# Designing a minibinder against CheD

The target is a probable chemoreceptor glutamine deamidase, CheD, from a Pseudomonadota bacterium, and the binder is a 75-residue miniprotein. All structures and binding outcomes here are computer predictions, not laboratory measurements.

Target sequence: MSNEEQIANVFLEPARVRVSRMPGVISTVVASSVAVCLWDRNKSFGGMCHYLYPEIREMGKTTVKYGNVAFFALVKIMKEFGSCIEDLDAQIFGGAEPLESEGAGLTYGPDNVAAAHRVIKKYGFRITSEDTGGHVGRKIAFNVETNEVVVYKVERMRQTDWHYK

Starting design: MKKLKPYFIRGDGIVKFDELTPEEQRVVLELLKYFADDLDDEEMRILVIIRNGKVIGVEIMPKEELAERYPEYFE

This is the structural model for those sequences.
């Protein structure tokens, strides 16, 4: 694989953010976590954040594990690349909950979805797609040039896909 | 205040800040100002991808992932 392809096509692990003007695909897997895709419809580029927890409290460490930190970082990078807020389209994926038989313990699926919506409402982004909730994981592939997302539902998820440390 | 440590790729190689053109340095410094007070996580890194004098990509990731992708930067 060429260096151009390695830079252009990335698998985005949880607690990461990526923005690219280069045509390419950002892929990820979400269960209770959330991935948000932002796309500039006038400049035809975009980015993704993948976060684990809904929001940081004022006394907490500011890290991209949290939706408010990761999503705000994504927005700031888009603005630095020249985007106007009114030109940004959002897509939201993930935020599922395990069935009782699949796991024990606390998950943040619904709260993670709510966190994305709070940021979207704050900025007034247009939501062009949403595939959230339920009890199944999702594999997604986001084309940063076209804003196209392909979603594959995953029936069985590993415990590490539901519960992060 | 701690700041995210930046790393730079130009073409297929890692470059230092001093090897960037003045225009590239200006854009990078403006980007880093946005993160000066927003991220307080010493385990995270900013990867800045530069081509033809422009920043074309940014990725925020743990230092361990950066070391896996660009081991020469840490050896």
């Amino acid at each position: 694989m060429s260096n151009e392809e390695q830079i252009a096509n990335v698998f985005l692990e949880p607690a990461r953010v990526r923005v690219s003007r280069m045509p390419g695909v950002i892929s990820t897997v979400v269960a209770s976590s959330v991935a948000v895709c932002l796309w500039d419809r006038n400049k035809s580029f975009g980015g993704m954040c993948h976060y684990l927890y809904p929001e940081i409290r004022e006394m907490g460490k500011t890290t991209v594990k949290y939706g408010n930190v990761a999503f705000f970082a994504l927005v700031k990078i888009m603005k630095e690349f020249g985007s106007c807020i009114e030109d940004l389209d959002a897509q939201i994926f993930g935020g599922a909950e395990p069935l009782e038989s699949e796991g024990a313990g606390l998950t943040y699926g619904p709260d993670n979805v709510a966190a994305a919506h709070r940021v979207i409402k704050k900025y007034g982004f247009r939501i062009t797609s949403e595939d959230t909730g339920g009890h199944v994981g999702r594999k997604i592939a986001f084309n940063v040039e076209t804003n196209e997302v392909v979603v594959y539902k995953v029936e069985r998820m590993r415990q590490t896909d539901w519960h992060y440390k | 205040m701690k700041k995210l440590k930046p790393y730079f790729i130009r073409g297929d190689g890692i470059v230092k800040f001093d090897e960037l053109t003045p225009e590239e340095q200006r854009v990078v410094l403006e980007l880093l100002k946005y993160f000066a007070d927003d991220l307080d996580d010493e385990e995270m890194r900013i990867l800045v991808i530069i081509r033809n004098g422009k920043v074309i990509g940014v990725e925020i990731m743990p230092k361990e992932e950066l070391a896996e992708r660009y081991p020469e930067y840490f050896e």

In the starting design, the binder's strand 3 pairs with a target strand through backbone hydrogen bonds to Val17, Val19 and Arg21. Helix 1 lies against the target helix carrying Ala73, Lys76, Ile77 and Glu80, and the loop after helix 1 meets target Thr62, Thr63 and Val64. Each round tests a replacement in the working design, the best one so far.

## Strand 3 and helix 2

Problem: What does G57V, in the middle of strand 3, do to the starting design?

Solution: The variant is expected to be a stronger binder and becomes the working design. Glycine only grazes target Val19, Ser20 and Phe81, whereas valine rests against Ser20, and binder Val55 gains a hydrogen bond to target Arg21 involving the backbone. Valine favors strand geometry far more than glycine does, so it probably steadies the pairing.

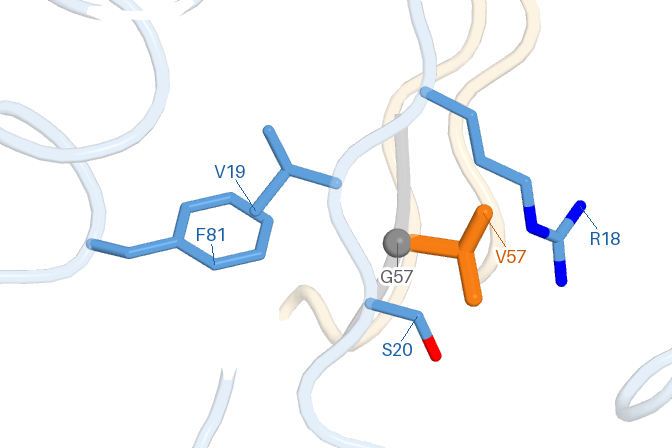
G57V, with the old residue in gray, the new one in orange, and target Arg18, Val19, Ser20 and Phe81 in blue. Only one of the repeated predictions is pictured each time, with dashes for its possible hydrogen bonds; only those that persist from model to model count as bonds in the text.

Problem: How does V57M, a longer side chain at the same position, compare?

Solution: It performs about equally in silico, so valine stays. Methionine reaches beyond target Ser20 to Arg18 and Met22, and binder Ile56 now touches target Arg21. The wider contact may be offset by the cost of ordering a flexible side chain.

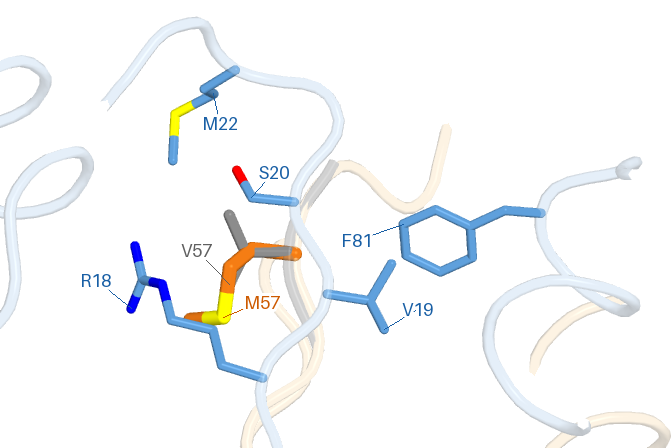
V57M beside target Arg18, Ser20 and Met22.

Problem: What follows from E59Y, further along strand 3?

Solution: The replacement is predicted to destabilize the complex and is dropped. Glu59 lies against target Arg18 and forms a salt bridge with it. With tyrosine the binder adopts a different pose, placing this residue against target Asp131, Val151 and Lys153. The charge pair likely helps hold the original arrangement.

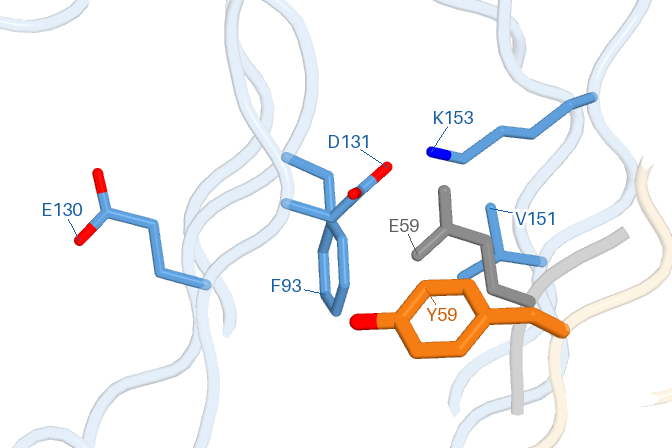
E59Y, with the old binder laid onto the new pose, near target Asp131, Val151 and Lys153.

Problem: What is the effect of E65R, a charge reversal in helix 2?

Solution: A much weaker binder is expected, and Glu65 is retained. The glutamate's salt bridge with target Arg16 gives way to one between the new arginine and target Glu13. Binder Met44 gains contact with Arg16, but binder Ile49 and Arg51 lose their partners, target Ile7 and Glu4. Salt bridges appear not to be interchangeable, perhaps because the new one unsettles the fit elsewhere.

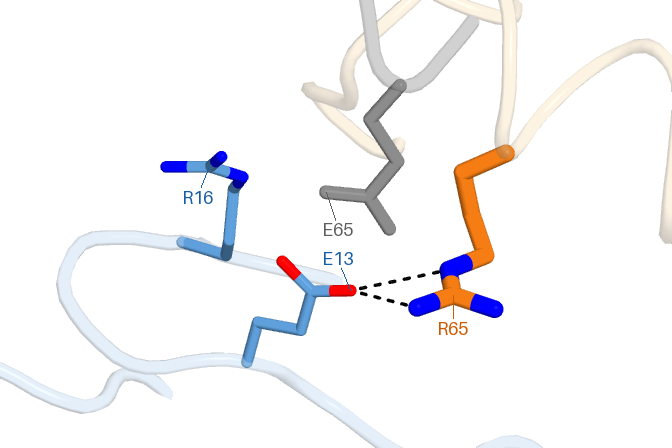
E65R with target Glu13 and Arg16.

Problem: How does the design respond to V58K in strand 3?

Solution: It underperforms badly in silico, so Val58 stays. Like valine, lysine makes a backbone hydrogen bond with target Val19 and touches Ile77 and Phe81. It even adds a salt bridge to target Glu80, although binder Tyr34 loses contact with target Lys76. The likely cost is crowding a long, charged side chain into a hydrophobic patch.

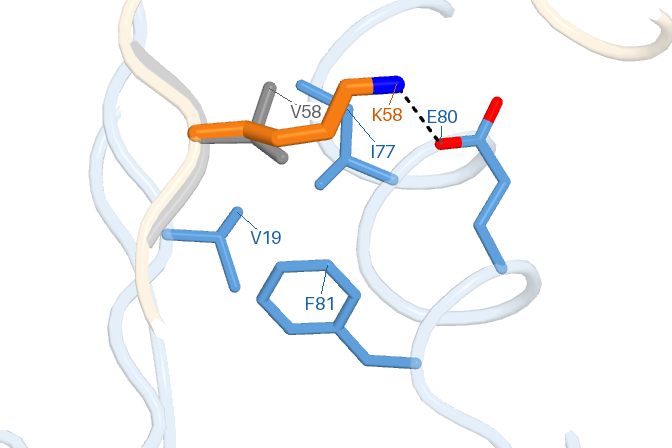
V58K among target Val19, Ile77, Glu80 and Phe81.

## Helix 1

Problem: What does A36K, late in helix 1, change?

Solution: Predicted binding is about the same, and Ala36 is kept. Neither residue makes lasting contact with the target, so the added charge presumably has nothing to engage.

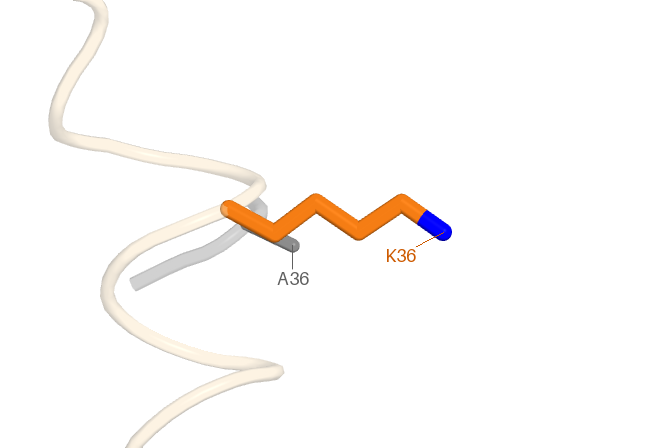
A36K, with no target residue close enough to be drawn.

Problem: What happens with D38L, at the end of that helix?

Solution: This replacement is predicted to stabilize the complex and is carried forward. In the working design, Asp38 only brushes target Thr62 and no longer shows the salt bridge with target Lys76 that it had at the start. Leucine settles against target Val69, Phe72 and Ala73, a nonpolar surface that plausibly suits it better than a carboxylate. Along the helix, binder Arg26 gains a salt bridge with target Glu80, and binder Leu31 reaches Lys76.

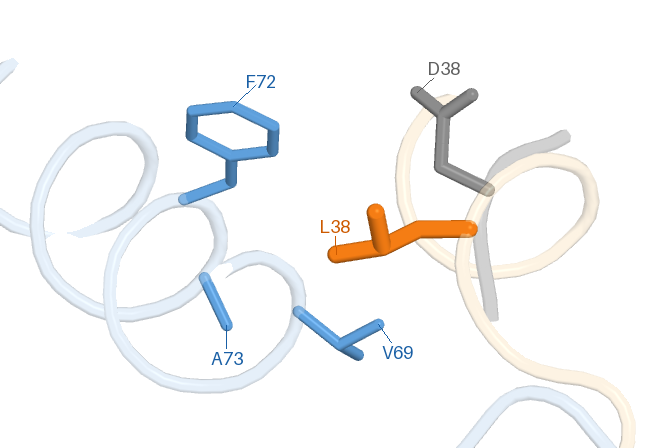
D38L facing target Val69, Phe72 and Ala73.

## The length of strand 3 and the helix beyond

Problem: How does V55A, early in strand 3, fare?

Solution: The variant is expected to be a far weaker binder and is set aside. Alanine keeps valine's hydrogen bond to target Arg21 and its contact with Phe81, so the local contacts do not explain the size of the loss. Further away, binder Leu38 leaves target Phe72 and binder Ile49 leaves target Ile7. Valine's bulk and strand preference may help seat the whole binder.

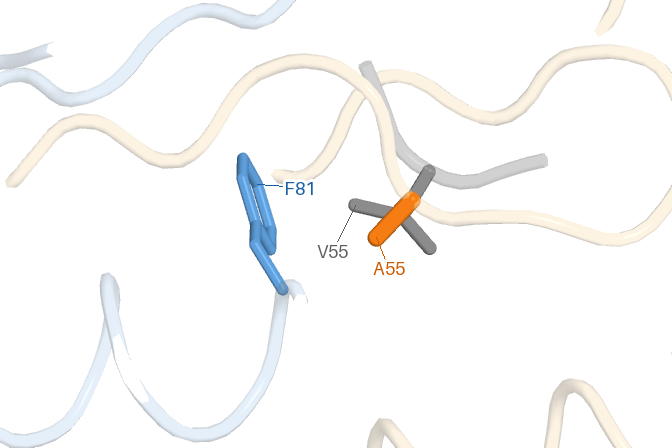
V55A next to target Phe81.

Problem: What does V57K do in the middle of the strand?

Solution: It is predicted to destabilize the complex severely, and Val57 remains. Lysine still touches target Ser20 but brings a positive charge close to target Arg18. Binder Leu31 and Ile49 also lose target Lys76 and Ile7, respectively. Since the similarly long methionine is tolerated, repulsion is a likelier cause than size.

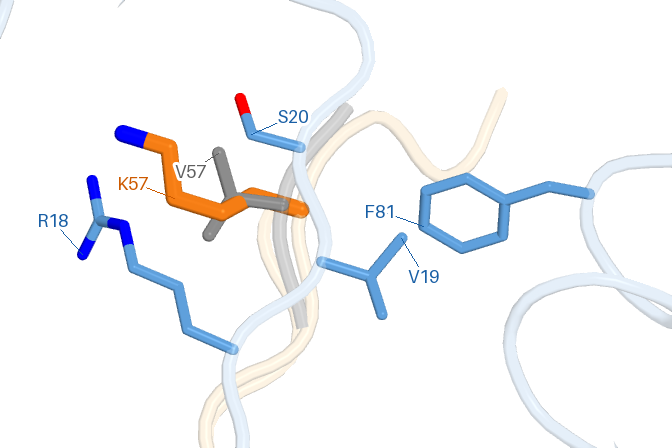
V57K near target Arg18 and Ser20.

Problem: What comes of R69F in helix 2?

Solution: The variant ties with the working design in silico and is not adopted. Binder Arg69 sits near the like-charged target Arg18, while phenylalanine finds no consistent partner. This repulsion seems to cost little, perhaps because an arginine at the rim can turn toward water.

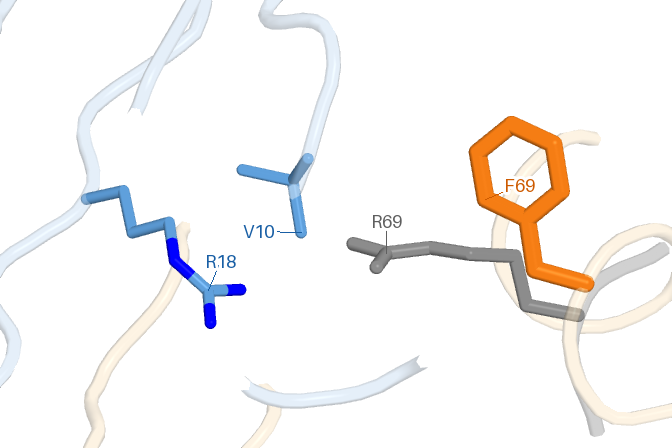
R69F with target Val10 and Arg18.

## Helix 1 and the loop after it

Problem: What is the result of D41L in the loop?

Solution: A large destabilization of the complex is predicted, so Asp41 stays. Aspartate lies against target Thr63 and hydrogen-bonds to it, whereas leucine has no regular contact. The neighborhood rearranges: binder Ala36 and Asp40 engage target Lys61, and binder Leu38 forms a backbone hydrogen bond with target Thr62 while losing Phe72 and Ala73. Leucine may favor a loop shape that pulls Leu38 away from those residues.

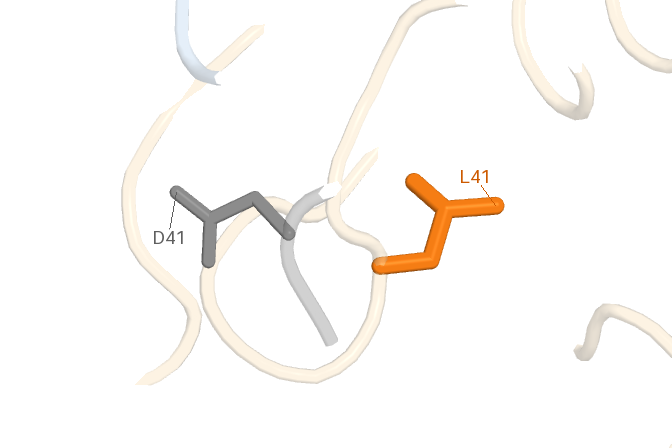
D41L, with the old binder laid onto the new pose and no target residue near enough to be drawn.

Problem: How does Y34F, which removes a hydroxyl from helix 1, perform?

Solution: No real change in binding is expected, and tyrosine is kept. Both rings lie against target Lys76, and phenylalanine also touches Phe72. The hydroxyl appears dispensable, and the added contact brings no clear benefit.

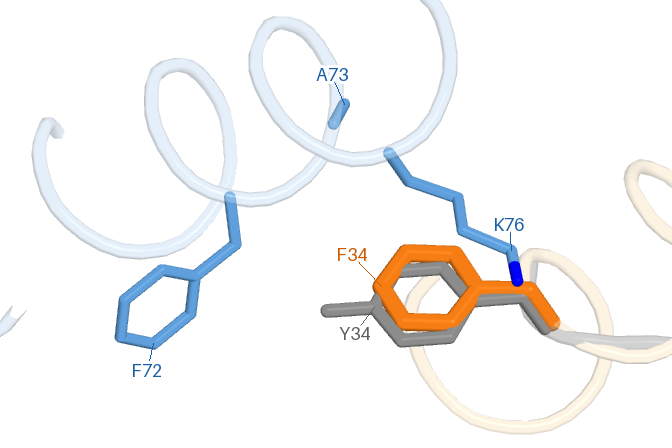
Y34F beside target Phe72, Ala73 and Lys76.

Problem: And what of F35Y, which adds a hydroxyl one position along?

Solution: This variant underperforms in silico and is discarded. Phe35 touches target Ala73, Lys76 and Ile77, but tyrosine keeps only Ile77, and binder Leu31 also loses Lys76. The site probably lacks room or a bonding partner for the hydroxyl.

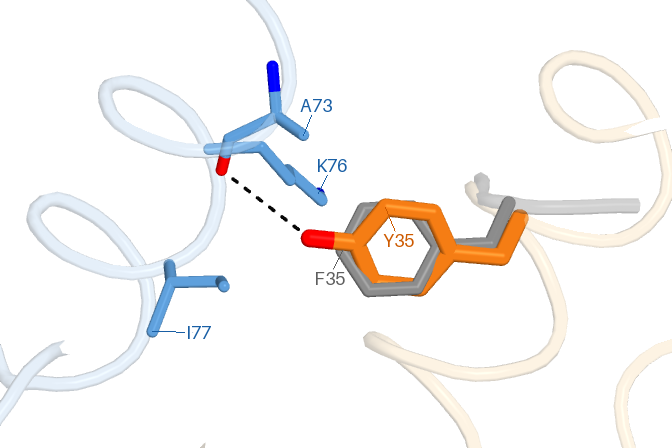
F35Y against target Ala73, Lys76 and Ile77.

## Strand 3 and the loop

Problem: What does I60Y, late in strand 3, bring?

Solution: It is expected to give a weaker binder, so Ile60 stays. Tyrosine preserves the backbone hydrogen bond with target Val17 and the contact with Val64, but loses isoleucine's packing against Val17. Binder Leu38 also parts from target Val69 and Phe72, suggesting that the large ring nudges helix 1 out of place.

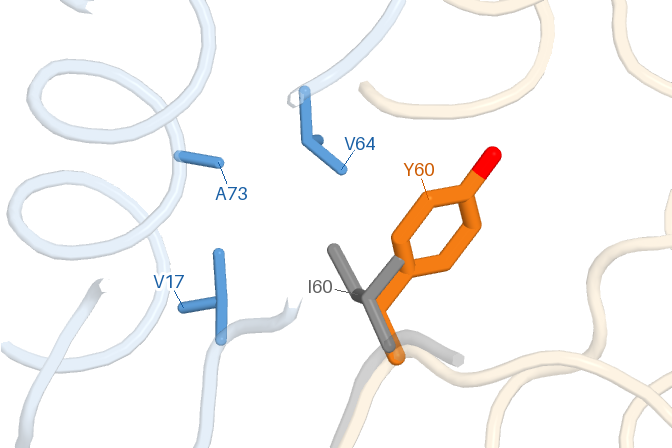
I60Y with target Val17, Val64 and Ala73.

Problem: How does V57I, a methylene group larger, compare with the working design?

Solution: The two are about level in silico, and valine is retained. Isoleucine adds target Ile7, Arg18 and Met22 to valine's contact with Ser20. As with methionine, extra reach earns nothing, which suggests that an uncharged, strand-compatible side chain is enough.

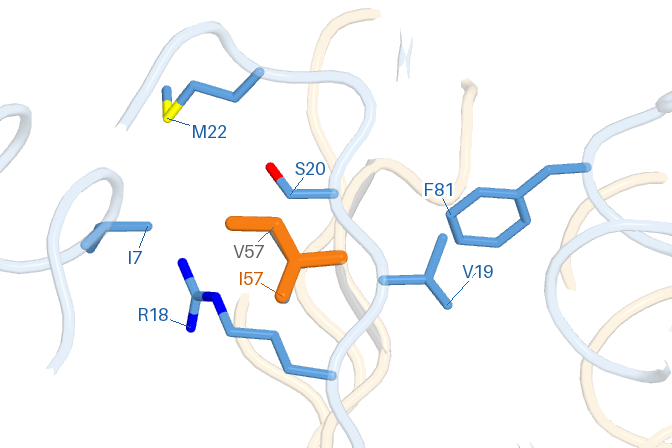
V57I among target Ile7, Arg18, Ser20 and Met22.

Problem: What does D41T do in the loop?

Solution: The predicted stability of the complex hardly changes, and Asp41 is kept. Threonine gives up aspartate's hydrogen bond and packing with target Thr63, just as leucine does. Losing Thr63 therefore cannot by itself explain the leucine result. More likely, the loop needs a small polar residue here.

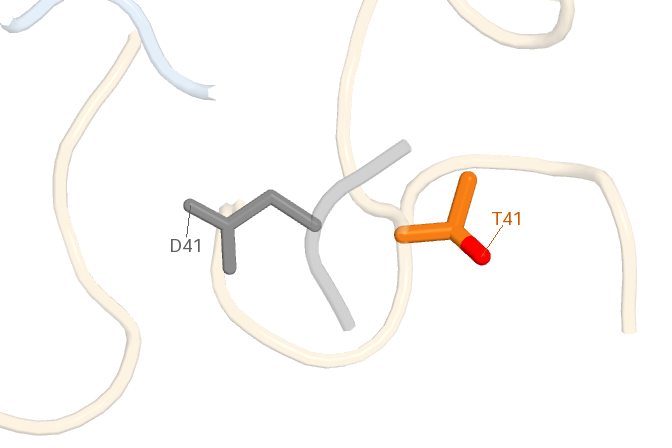
D41T, with the old binder laid onto the new pose and no target residue within drawing range.

Problem: What is the effect of L39I, at the start of the loop?

Solution: It outperforms the working design in silico and is adopted. Leucine touches target Thr63 and Val64, while isoleucine touches only Val64, and binder Val57 gains contact with target Arg18. These small shifts do not clearly explain the gain, though branching near the backbone may steady the loop.

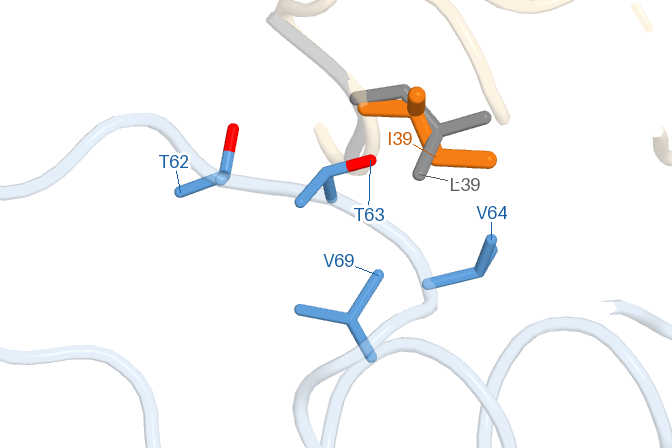
L39I near target Thr62, Thr63, Val64 and Val69.

## The whole interface

The best design overall carries G57V+D38L+L39I. It is expected to be a much stronger binder than the starting design, and its interface is predicted with confidence.

Final design: MKKLKPYFIRGDGIVKFDELTPEEQRVVLELLKYFADLIDDEEMRILVIIRNGKVIVVEIMPKEELAERYPEYFE

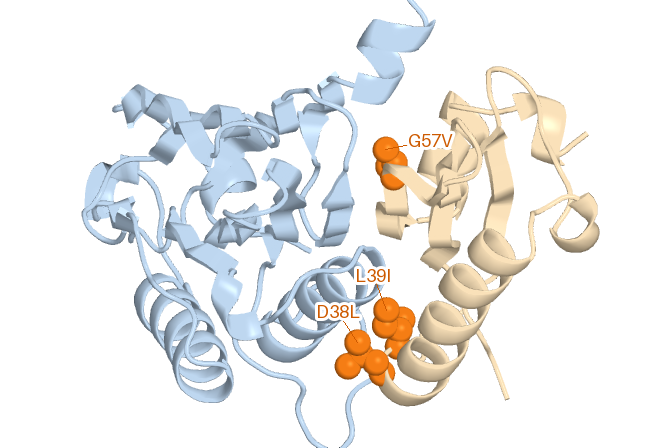
The final complex, with the target in pale blue, the binder in pale orange and the side chains that differ from the start as orange spheres.

The predictions favor a binder that pairs with the target strand from Val17 to Arg21 and backs that pairing with branched hydrophobic side chains. Binder Val55 and Val58 cover target Phe81, Val58 also meets Ile77, and binder Ile60 fits against target Val17 and Val64. Alanine at 55, lysine at 58 and tyrosine at 60 are disfavored. Binder position 57 does equally well with valine, isoleucine or methionine, and worse with glycine or lysine.

Against the target helix, the models prefer leucine at binder position 38 and phenylalanine over tyrosine at 35, while 34 accepts either ring. In the binder's loop, they favor isoleucine at 39 and a small polar residue at 41 rather than leucine.

They also favor keeping binder Glu59 and Glu65 opposite target Arg18 and Arg16. The replacements tried at binder positions 36 and 69 make little difference, but positive charge at 57, 58 or 65 is predicted to be very costly, even where it creates a new salt bridge.